Target: lysozyme inhibitor from Variovorax (the sequence may be one domain of it): MQKAWLKALGPRETDRWLVRREGPAPEPQWVTVDGTRYLLHAFCKPHDCHDNNAIALYDQGSGGIYGLVQRDGRNKLVGAPPPALAPQLERLWREQWRQKN
Binder: a nanobody, starting design: EVQLVESGGGLVQAGGSLRLFCAASGFTVSNYAVAWLRQAPGKRREWVALIGTVGPLYYADSVKDRFTISRDNAKNTVSLQMNSLKPEDTAIYFCARVSENYKLLWGQGTQVTVSS

Computed backbone of the complex, before any changes:
Amino acid sequence: MQKAWLKALGPRETDRWLVRREGPAPEPQWVTVDGTRYLLHAFCKPHDCHDNNAIALYDQGSGGIYGLVQRDGRNKLVGAPPPALAPQLERLWREQWRQKN
Amino acid sequence: EVQLVESGGGLVQAGGSLRLFCAASGFTVSNYAVAWLRQAPGKRREWVALIGTVGPLYYADSVKDRFTISRDNAKNTVSLQMNSLKPEDTAIYFCARVSENYKLLWGQGTQVTVSS
């Protein structure tokens, strides 16, 4: 998983909380998105989780990762997900970091 | 009764700029992901830019650093600022609301033509 995550972030990412996945992290959960099962990982920047956090969808079958990273309050997709997947990634991100279902 | 109406297209010389607007009615744009797609003659429709509920999430590599998607919540509009236009940017540009079940609500499109 760690190699796939580094690939999804890209070679220019140097923020340690993103690269090392340091900080608070709940247990990974299974989720199904558009018929595909992923292992959902979540983590955040220590002491600054509200505006610096992430989710990652790990596909154990392909070994690939799609993610949504918030840095300083700004969101971006990582891992080159299809753009049509963005609403589901945003939903999973909001459930994890902003509000309960 | 939900609708999207694109505007702001036209003819522009290469290197020029245009700003496209997408006016929404029947729903609040800040509650949805909204995209710009484009279709050039003889080509498939392609994703250009996407703004999510918090902010911009995606730009195609061919437009990155030249195009900016933004949202005006007070006017219930999404816009696309297009700078440094090239002839290959010539296309019909569509605004679309993107839902979680991959259904797209489309506007009618606005023509952008970039001449040499």

All the structures and binding effects below were predicted by computer; none has been measured.

## Trial 1: Y58R, E100S and Y102R

The mutations Y58R, in CDR2, and E100S and Y102R, both in CDR3, are made together in the starting design. The triple variant is predicted to bind far more weakly, so the parent sequence stays as it is. In the parent, the binder's Tyr58 packs against the target's Pro83, and Tyr102 against Asp34, Ala84 and Leu85. Glu100 forms a salt bridge with the target's Arg91, lies against Pro87 and Gln88, and has a backbone hydrogen bond to Gln88. None of the three new side chains can be placed reliably in the modelled complex. One likely factor is charge: serine cannot pair with Arg91 as glutamate does. The trial cannot say how much each mutation contributes.

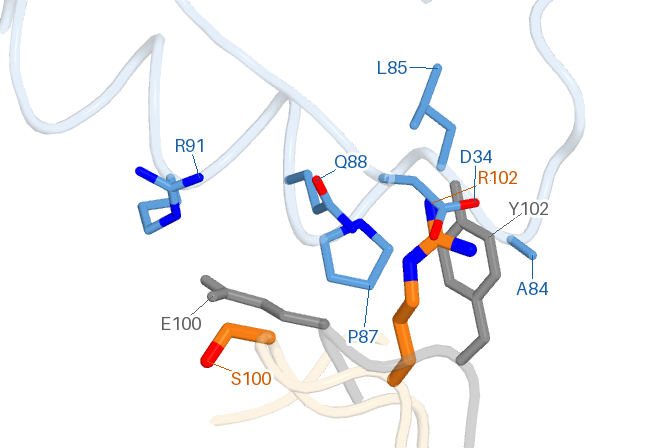
Y102R and E100S laid onto the starting design's pose, near the target's Asp34, Ala84, Leu85, Pro87, Gln88 and Arg91, with old side chains gray, new ones orange and target residues blue. Here and below, any dashes link polar atoms that lie close in one sampled model; the discussion ignores those that don't recur across predictions.

## Trial 2: A33L

The mutation A33L, in CDR1, is expected to enhance affinity by a large margin, and it is carried into the parent sequence. Ala33 makes only slight contact with the target's Pro87 and Glu90. Leu33 packs against both and also reaches Ala86. Elsewhere, the binder's Tyr102 no longer packs on the target's Leu85. The gain probably reflects size: the larger nonpolar side chain covers more of the target's surface around Ala86 and Pro87.

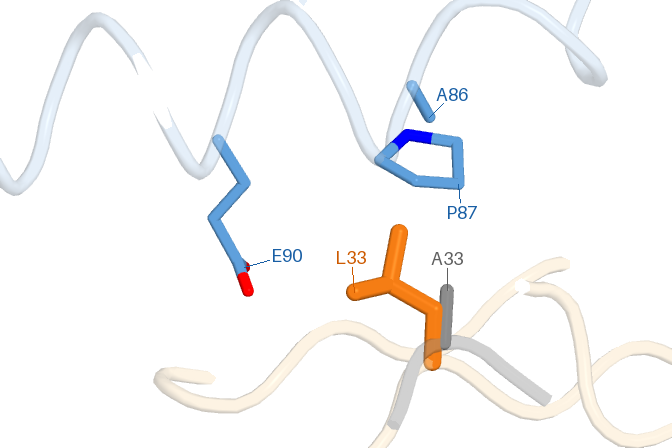
A33L beside the target's Ala86, Pro87 and Glu90.

## Trial 3: Y58W

With the mutation Y58W, in CDR2, predicted binding is far weaker, and the parent sequence is kept. Trp58 still packs on the target's Pro83, just as Tyr58 does, so the direct contact does not account for the drop. The changes lie nearby. The binder's Leu57 gains a backbone-to-backbone hydrogen bond with the target's Leu77 but loses its side-chain packing there, and the binder's Lys64 comes close to the target's Lys76. Two like charges near each other may be part of the cost, along with the bulk of tryptophan.

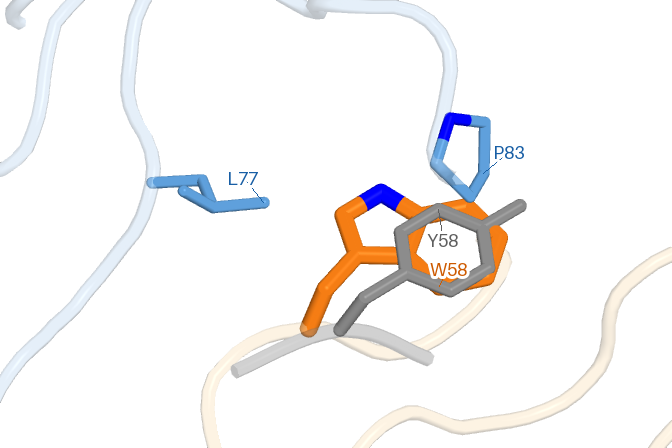
Y58W with the target's Leu77 and Pro83.

## Trial 4: T53S, S99W and Y102I

Here T53S, in CDR2, is combined with S99W and Y102I, in CDR3. The variant is expected to be a far weaker binder, and none of the three is kept. In the parent, Thr53 packs on the target's Glu90 and hydrogen-bonds to it through both backbone and side chain. Ser99 only grazes Pro87, while Tyr102 packs on Asp34 and Ala84 and hydrogen-bonds to Asp34. The model settles on no dependable position for any of the new residues. Isoleucine has no hydroxyl with which to replace tyrosine's hydrogen bond, which may matter, but the three effects cannot be separated.

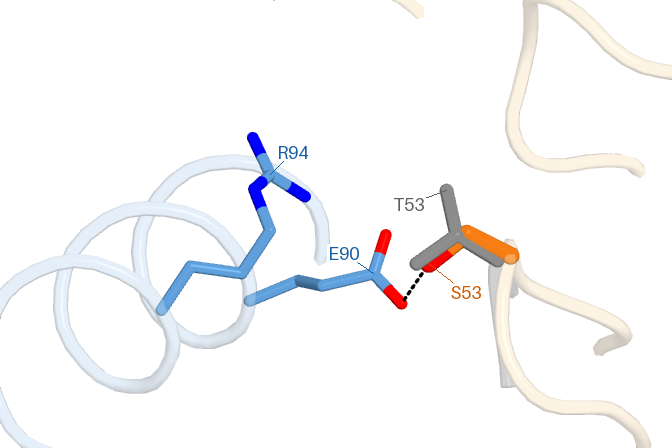
T53S near the target's Glu90 and Arg94.

## Trial 5: P56V

The mutation P56V, in CDR2, is predicted to reduce affinity greatly, so Pro56 remains in the parent sequence. The local contacts alone would suggest otherwise. Pro56 just brushes the target's Asn75, whereas Val56 packs on Leu68, Leu77 and Glu90. The binder's Val54 also gains backbone hydrogen bonds to Asn75 and Glu90, and packs on Glu90. Against this, Thr53 loses its packing on Glu90, and Leu57 loses its packing on Asn75 and Leu77. The neighbors' losses may outweigh the new contacts, although the contact list does not settle the matter.

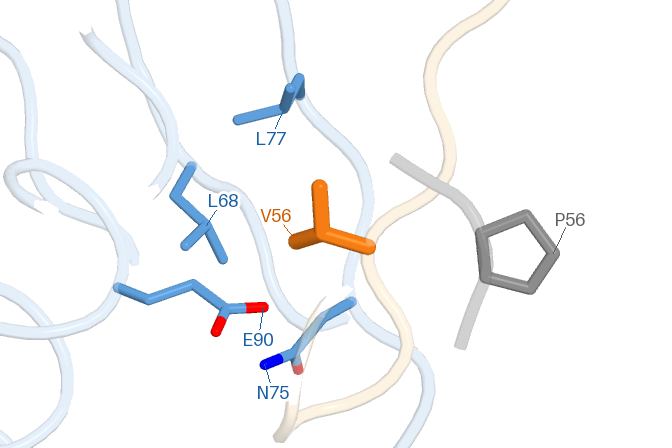
P56V, with the old binder laid onto the new pose, beside the target's Leu68, Asn75, Leu77 and Glu90.

## Trial 6: V54A, Y58K and N101D

V54A and Y58K, in CDR2, are tried with N101D, in CDR3. Together they are predicted to weaken binding by a wide margin, and the parent sequence is unchanged. Val54 packs on the target's Asn75 and Trp93, Tyr58 packs on Pro83, and Asn101 lightly touches Asp34 and Gln88. All three replacements lack a trustworthy placement. Lysine gives up the aromatic ring that meets Pro83, and alanine offers less nonpolar surface than valine, so lost packing is a reasonable inference for the set as a whole.

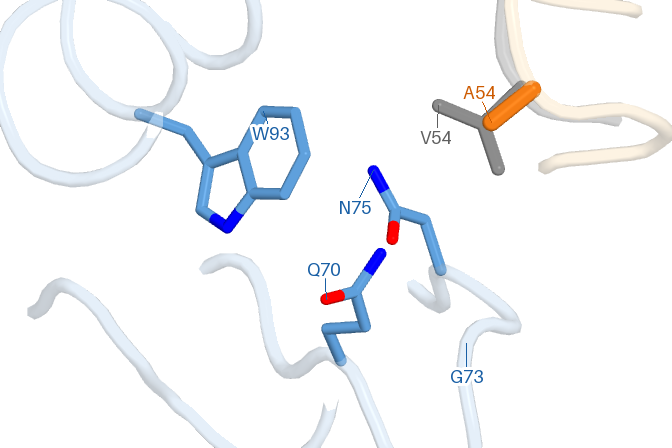
V54A laid onto the earlier design's pose, near the target's Gln70, Gly73, Asn75 and Trp93.

## Trial 7: L57Y

The mutation L57Y, in CDR2, is expected to yield a far weaker binder, and Leu57 is retained. Leu57 packs on the target's Asn75 and Leu77. Tyr57 keeps both contacts and adds packing and a hydrogen bond to Glu90. By contacts alone this looks like an improvement, so they do not explain the result. It is a useful caution: a longer list of contacts need not mean stronger predicted binding.

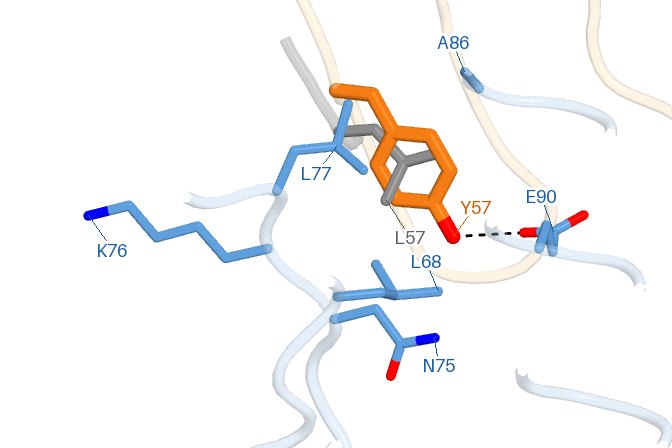
L57Y among the target's Leu68, Asn75, Lys76, Leu77, Ala86 and Glu90.

## Trial 8: L57V, E100D and Y102F

L57V, in CDR2, joins E100D and Y102F, in CDR3. Predicted binding is much weaker, and the parent sequence carries on without them. Before the change, Leu57 packs on the target's Asn75 and Leu77, Glu100 packs on Pro87, Gln88 and Arg91 and pairs with Arg91, and Tyr102 packs on Asp34 and Ala84 and hydrogen-bonds to Asp34. Afterwards, no position for the three side chains can be trusted. Phenylalanine keeps the ring but not the hydroxyl, so the bond to Asp34 cannot be remade; whether that or another change dominates is unknown.

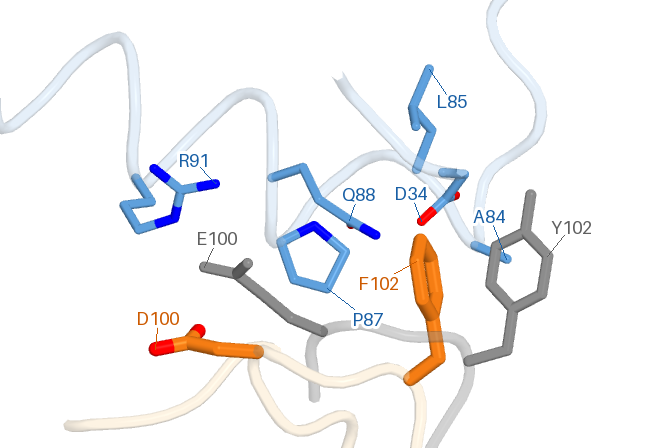
Y102F and E100D laid onto the earlier design's pose, near the target's Asp34, Ala84, Leu85, Pro87, Gln88 and Arg91.

## Trial 9: E100D

The mutation E100D, in CDR3, is made alone and is predicted to bind far more weakly, so Glu100 stays. The charge is the same, but the side chain is shorter. Asp100 loses the salt bridge with the target's Arg91 and the packing on Pro87, Gln88 and Arg91, gaining only a backbone hydrogen bond to Gln88. The binder's Tyr102 also loses its hydrogen bond to Asp34. The likely reason is length: aspartate seems too short to hold Arg91 from this position.

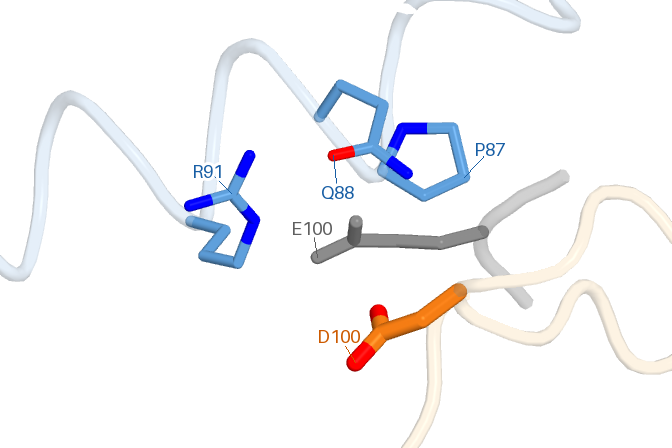
E100D facing the target's Pro87, Gln88 and Arg91.

## Trial 10: G52S, L57V and Y102I

G52S and L57V, in CDR2, are paired with Y102I, in CDR3. The combination is expected to reduce affinity sharply, and the parent sequence is kept. Gly52 makes only a glancing contact with the target's Glu90, Leu57 packs on Asn75 and Leu77, and Tyr102 packs on Asp34 and Ala84 with a hydrogen bond to Asp34. The prediction is unsure where any of the new residues sit. Loss of tyrosine's ring and hydroxyl is a plausible contributor, but the trial does not isolate it.

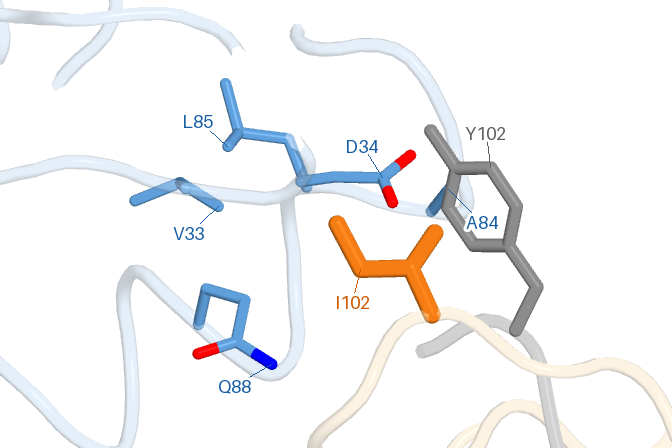
Y102I near the target's Val33, Asp34, Ala84, Leu85 and Gln88.

## Trial 11: T53I

On its own, the mutation T53I, in CDR2, makes predicted binding far weaker, and Thr53 remains. Thr53 packs on the target's Glu90 and hydrogen-bonds to it from both its backbone and its side chain. Ile53 has no reliable modelled position. Isoleucine is nonpolar and has no hydroxyl, so its side chain cannot offer the charged Glu90 a hydrogen bond, which probably explains at least part of the loss.

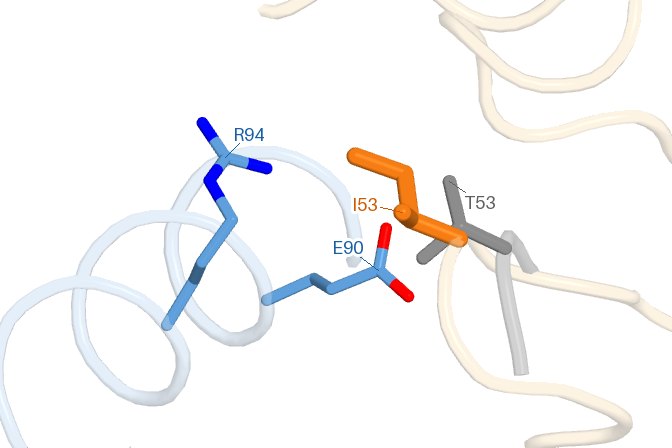
T53I near the target's Glu90 and Arg94.

## Trial 12: L33I, L50V and N101D

L33I, in CDR1, is combined with L50V, in CDR2, and N101D, in CDR3. The variant is predicted to bind more weakly, a clear drop but not among the largest, and the parent sequence stands. Ile33 still packs on the target's Pro87 and Glu90 but no longer on Ala86. Val50 touches Pro83 and Ala86 as lightly as Leu50 does. Asp101 loses the faint contacts Asn101 has with Asp34 and Gln88, while Glu100 gains a backbone hydrogen bond to Gln88. Placing a negative charge near the target's Asp34 may be unfavorable, though the mutations cannot be judged singly.

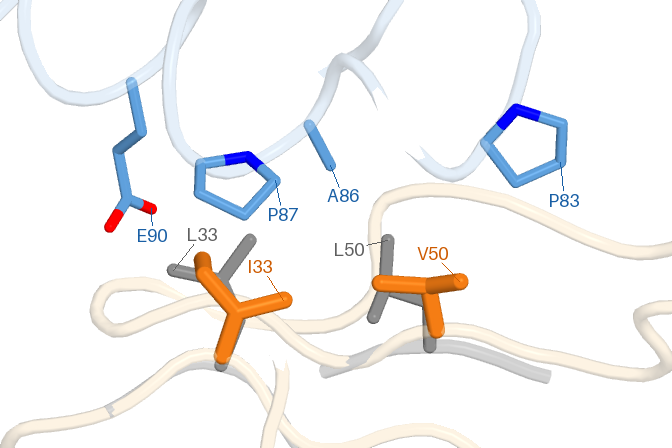
L33I and L50V near the target's Pro83, Ala86, Pro87 and Glu90.

## Trial 13: L50V, T53Q and E100Y

L50V and T53Q, in CDR2, are made with E100Y, in CDR3. This variant is expected to be a much weaker binder, and nothing is carried forward. Leu50 lightly touches the target's Pro83 and Ala86, Thr53 bonds to and packs on Glu90, and Glu100 packs on Pro87, Gln88 and Arg91 and forms the salt bridge with Arg91. No replacement has a dependable pose. Tyrosine is neutral and cannot restore the charge pairing with Arg91, a likely but unisolated part of the loss.

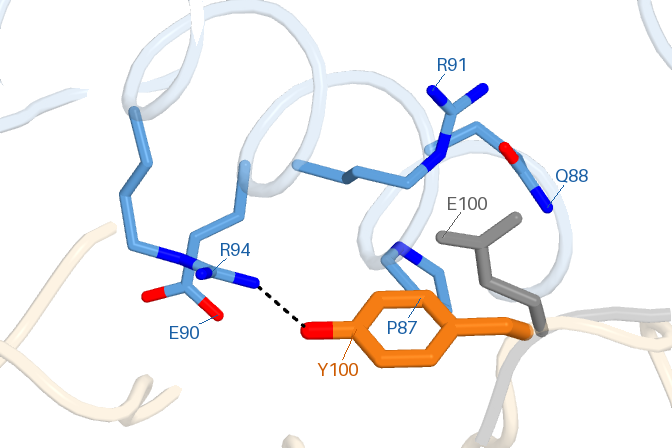
E100Y near the target's Pro87, Gln88, Glu90, Arg91 and Arg94.

## Trial 14: L33Q, L50M and V54I

L33Q, in CDR1, comes with L50M and V54I, in CDR2. Together they are predicted to weaken binding greatly, leaving the parent sequence as it was. Leu33 packs on the target's Ala86, Pro87 and Glu90, Leu50 makes slight contact with Pro83 and Ala86, and Val54 packs on Asn75 and Trp93. The new side chains cannot be positioned with confidence. Glutamine puts a polar group where leucine meets nonpolar Ala86 and Pro87, which may hurt, but the other two changes could matter as well.

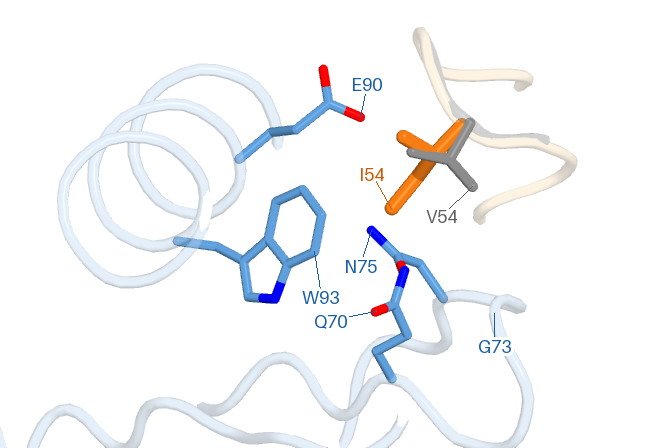
V54I laid onto the earlier design's pose, near the target's Gln70, Gly73, Asn75, Glu90 and Trp93.

## Trial 15: T53Q

The mutation T53Q, in CDR2, is tested alone and is expected to reduce affinity by a large margin, so the parent sequence keeps Thr53. The residue being replaced packs on the target's Glu90 and hydrogen-bonds to it through backbone and side chain. Gln53 finds no reliable place in the model. Glutamine can form hydrogen bonds, so polarity alone does not seem to be enough; its greater size is the probable difficulty.

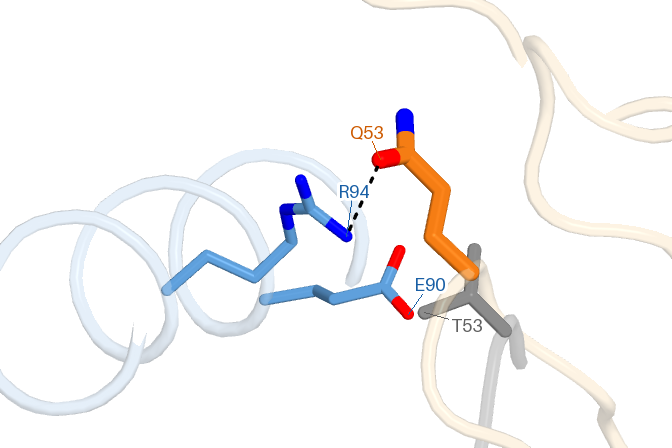
T53Q near the target's Glu90 and Arg94.

## Trial 16: L33A, T53S and P56V

L33A, in CDR1, is combined with T53S and P56V, in CDR2. The variant is predicted to bind more tightly, a clear gain, and all three mutations enter the parent sequence. Ala33 keeps packing on the target's Pro87 but gives up Ala86 and Glu90. Ser53 retains the backbone and side-chain hydrogen bonds to Glu90 and adds one to Arg94. Val56 packs on Leu68, Asn75, Leu77 and Glu90. The binder's Leu50 now packs on Pro83 and Ala86, and Val54 gains a backbone hydrogen bond to Asn75. In exchange, Leu57 loses its packing on Asn75 and Leu77, and Glu100 its packing on Gln88. A smaller residue 33 may let Leu50 settle against the target, but no single mutation can be credited.

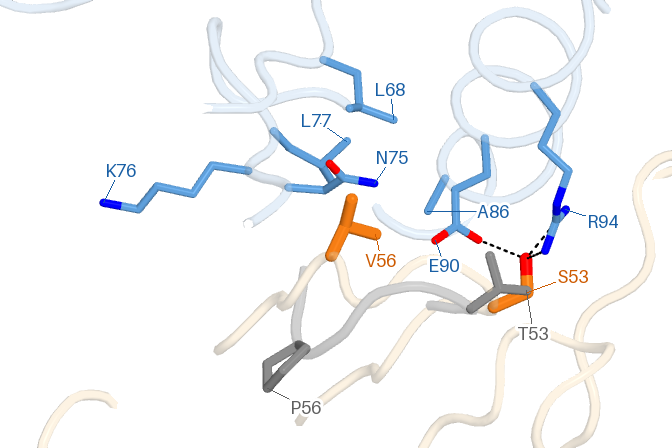
P56V and T53S, with the old binder laid onto the new pose, near the target's Leu68, Asn75, Lys76, Leu77, Ala86, Glu90 and Arg94.

## Trial 17: V54S, V56T and E100P

V54S and V56T, in CDR2, are made with E100P, in CDR3. Predicted binding is far weaker, and the parent sequence is kept. Ser54 keeps a backbone hydrogen bond to the target's Glu90 and gains a side-chain one to Arg94, but loses its backbone bond to Asn75 and its packing on Asn75 and Arg94. Thr56 gains hydrogen bonds to Glu90 and packing on Lys76, yet no longer packs on Leu68. Pro100 still packs on Pro87 and keeps the backbone bond to Gln88, but the salt bridge with Arg91 is gone. Proline carries no charge to replace it, a likely cost that the new polar contacts do not appear to repay.

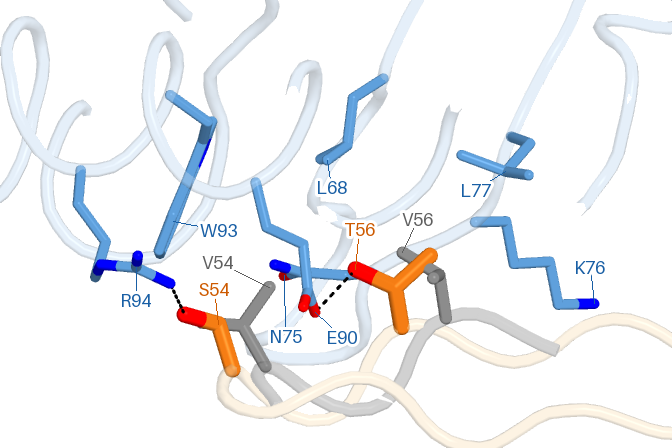
V56T and V54S near the target's Leu68, Asn75, Lys76, Leu77, Glu90, Trp93 and Arg94.

## Trial 18: G52S

The mutation G52S, in CDR2, is expected to give a far weaker binder, and Gly52 stays in the parent sequence. Gly52 barely meets the target's Glu90, so little direct contact is at stake. Ser52 has no dependable modelled position. Since glycine has no side chain, even a small addition may be too much here, but the contacts do not show why.

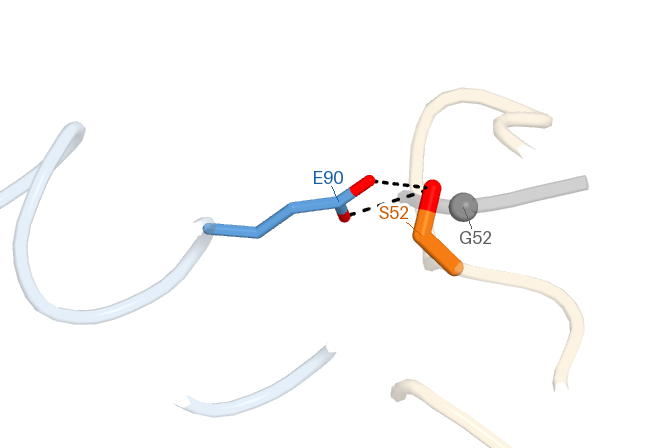
G52S near the target's Glu90.

## The best design

The best design is the parent sequence set in Trial 16. Because L33A restores the original alanine, it differs from the starting design only by T53S and P56V, and it is predicted to bind far more tightly than that design.

Final design: EVQLVESGGGLVQAGGSLRLFCAASGFTVSNYAVAWLRQAPGKRREWVALIGSVGVLYYADSVKDRFTISRDNAKNTVSLQMNSLKPEDTAIYFCARVSENYKLLWGQGTQVTVSS

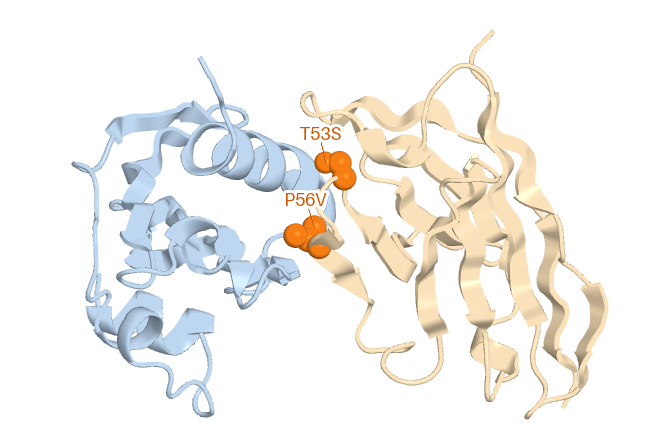
The whole final complex, with the target pale blue, the binder pale orange and the side chains that differ from the start as orange spheres.

## What this target wants from a binder

The predictions favor a binder that matches a mixed surface: nonpolar patches around Pro83 to Pro87 and around Leu68 and Leu77, with the charged Glu90, Arg91 and Arg94 close by.

Position 100 gives the clearest lesson. It wants glutamate, long enough and negatively charged, to pair with Arg91. Aspartate fails alone, and serine, tyrosine and proline all appear in losing combinations.

Position 53 wants a small hydroxyl side chain facing Glu90. Isoleucine and glutamine each fail alone. Serine appears in one losing and one winning combination, so its own effect remains open.

Position 58 favors tyrosine against Pro83: tryptophan fails alone, and arginine and lysine fail in company. Tyrosine at 102, beside Asp34 and Ala84, also looks worth keeping, though its replacements were never tested singly. The same doubt applies to valine at 54, where alanine, isoleucine and serine were tried only in combinations.

Positions 33 and 56 depend on their surroundings. Leucine at 33 helps the starting design, yet alanine returns in the best one. Valine at 56 hurts alone beside Leu33 but belongs to the winning combination with Ala33 and Ser53. Such positions are best retested together.

Things to avoid are a side chain at Gly52, tyrosine at 57, and any trade of the Arg91 salt bridge for other contacts. Above all, extra contacts are not proof of stronger predicted binding, as L57Y shows.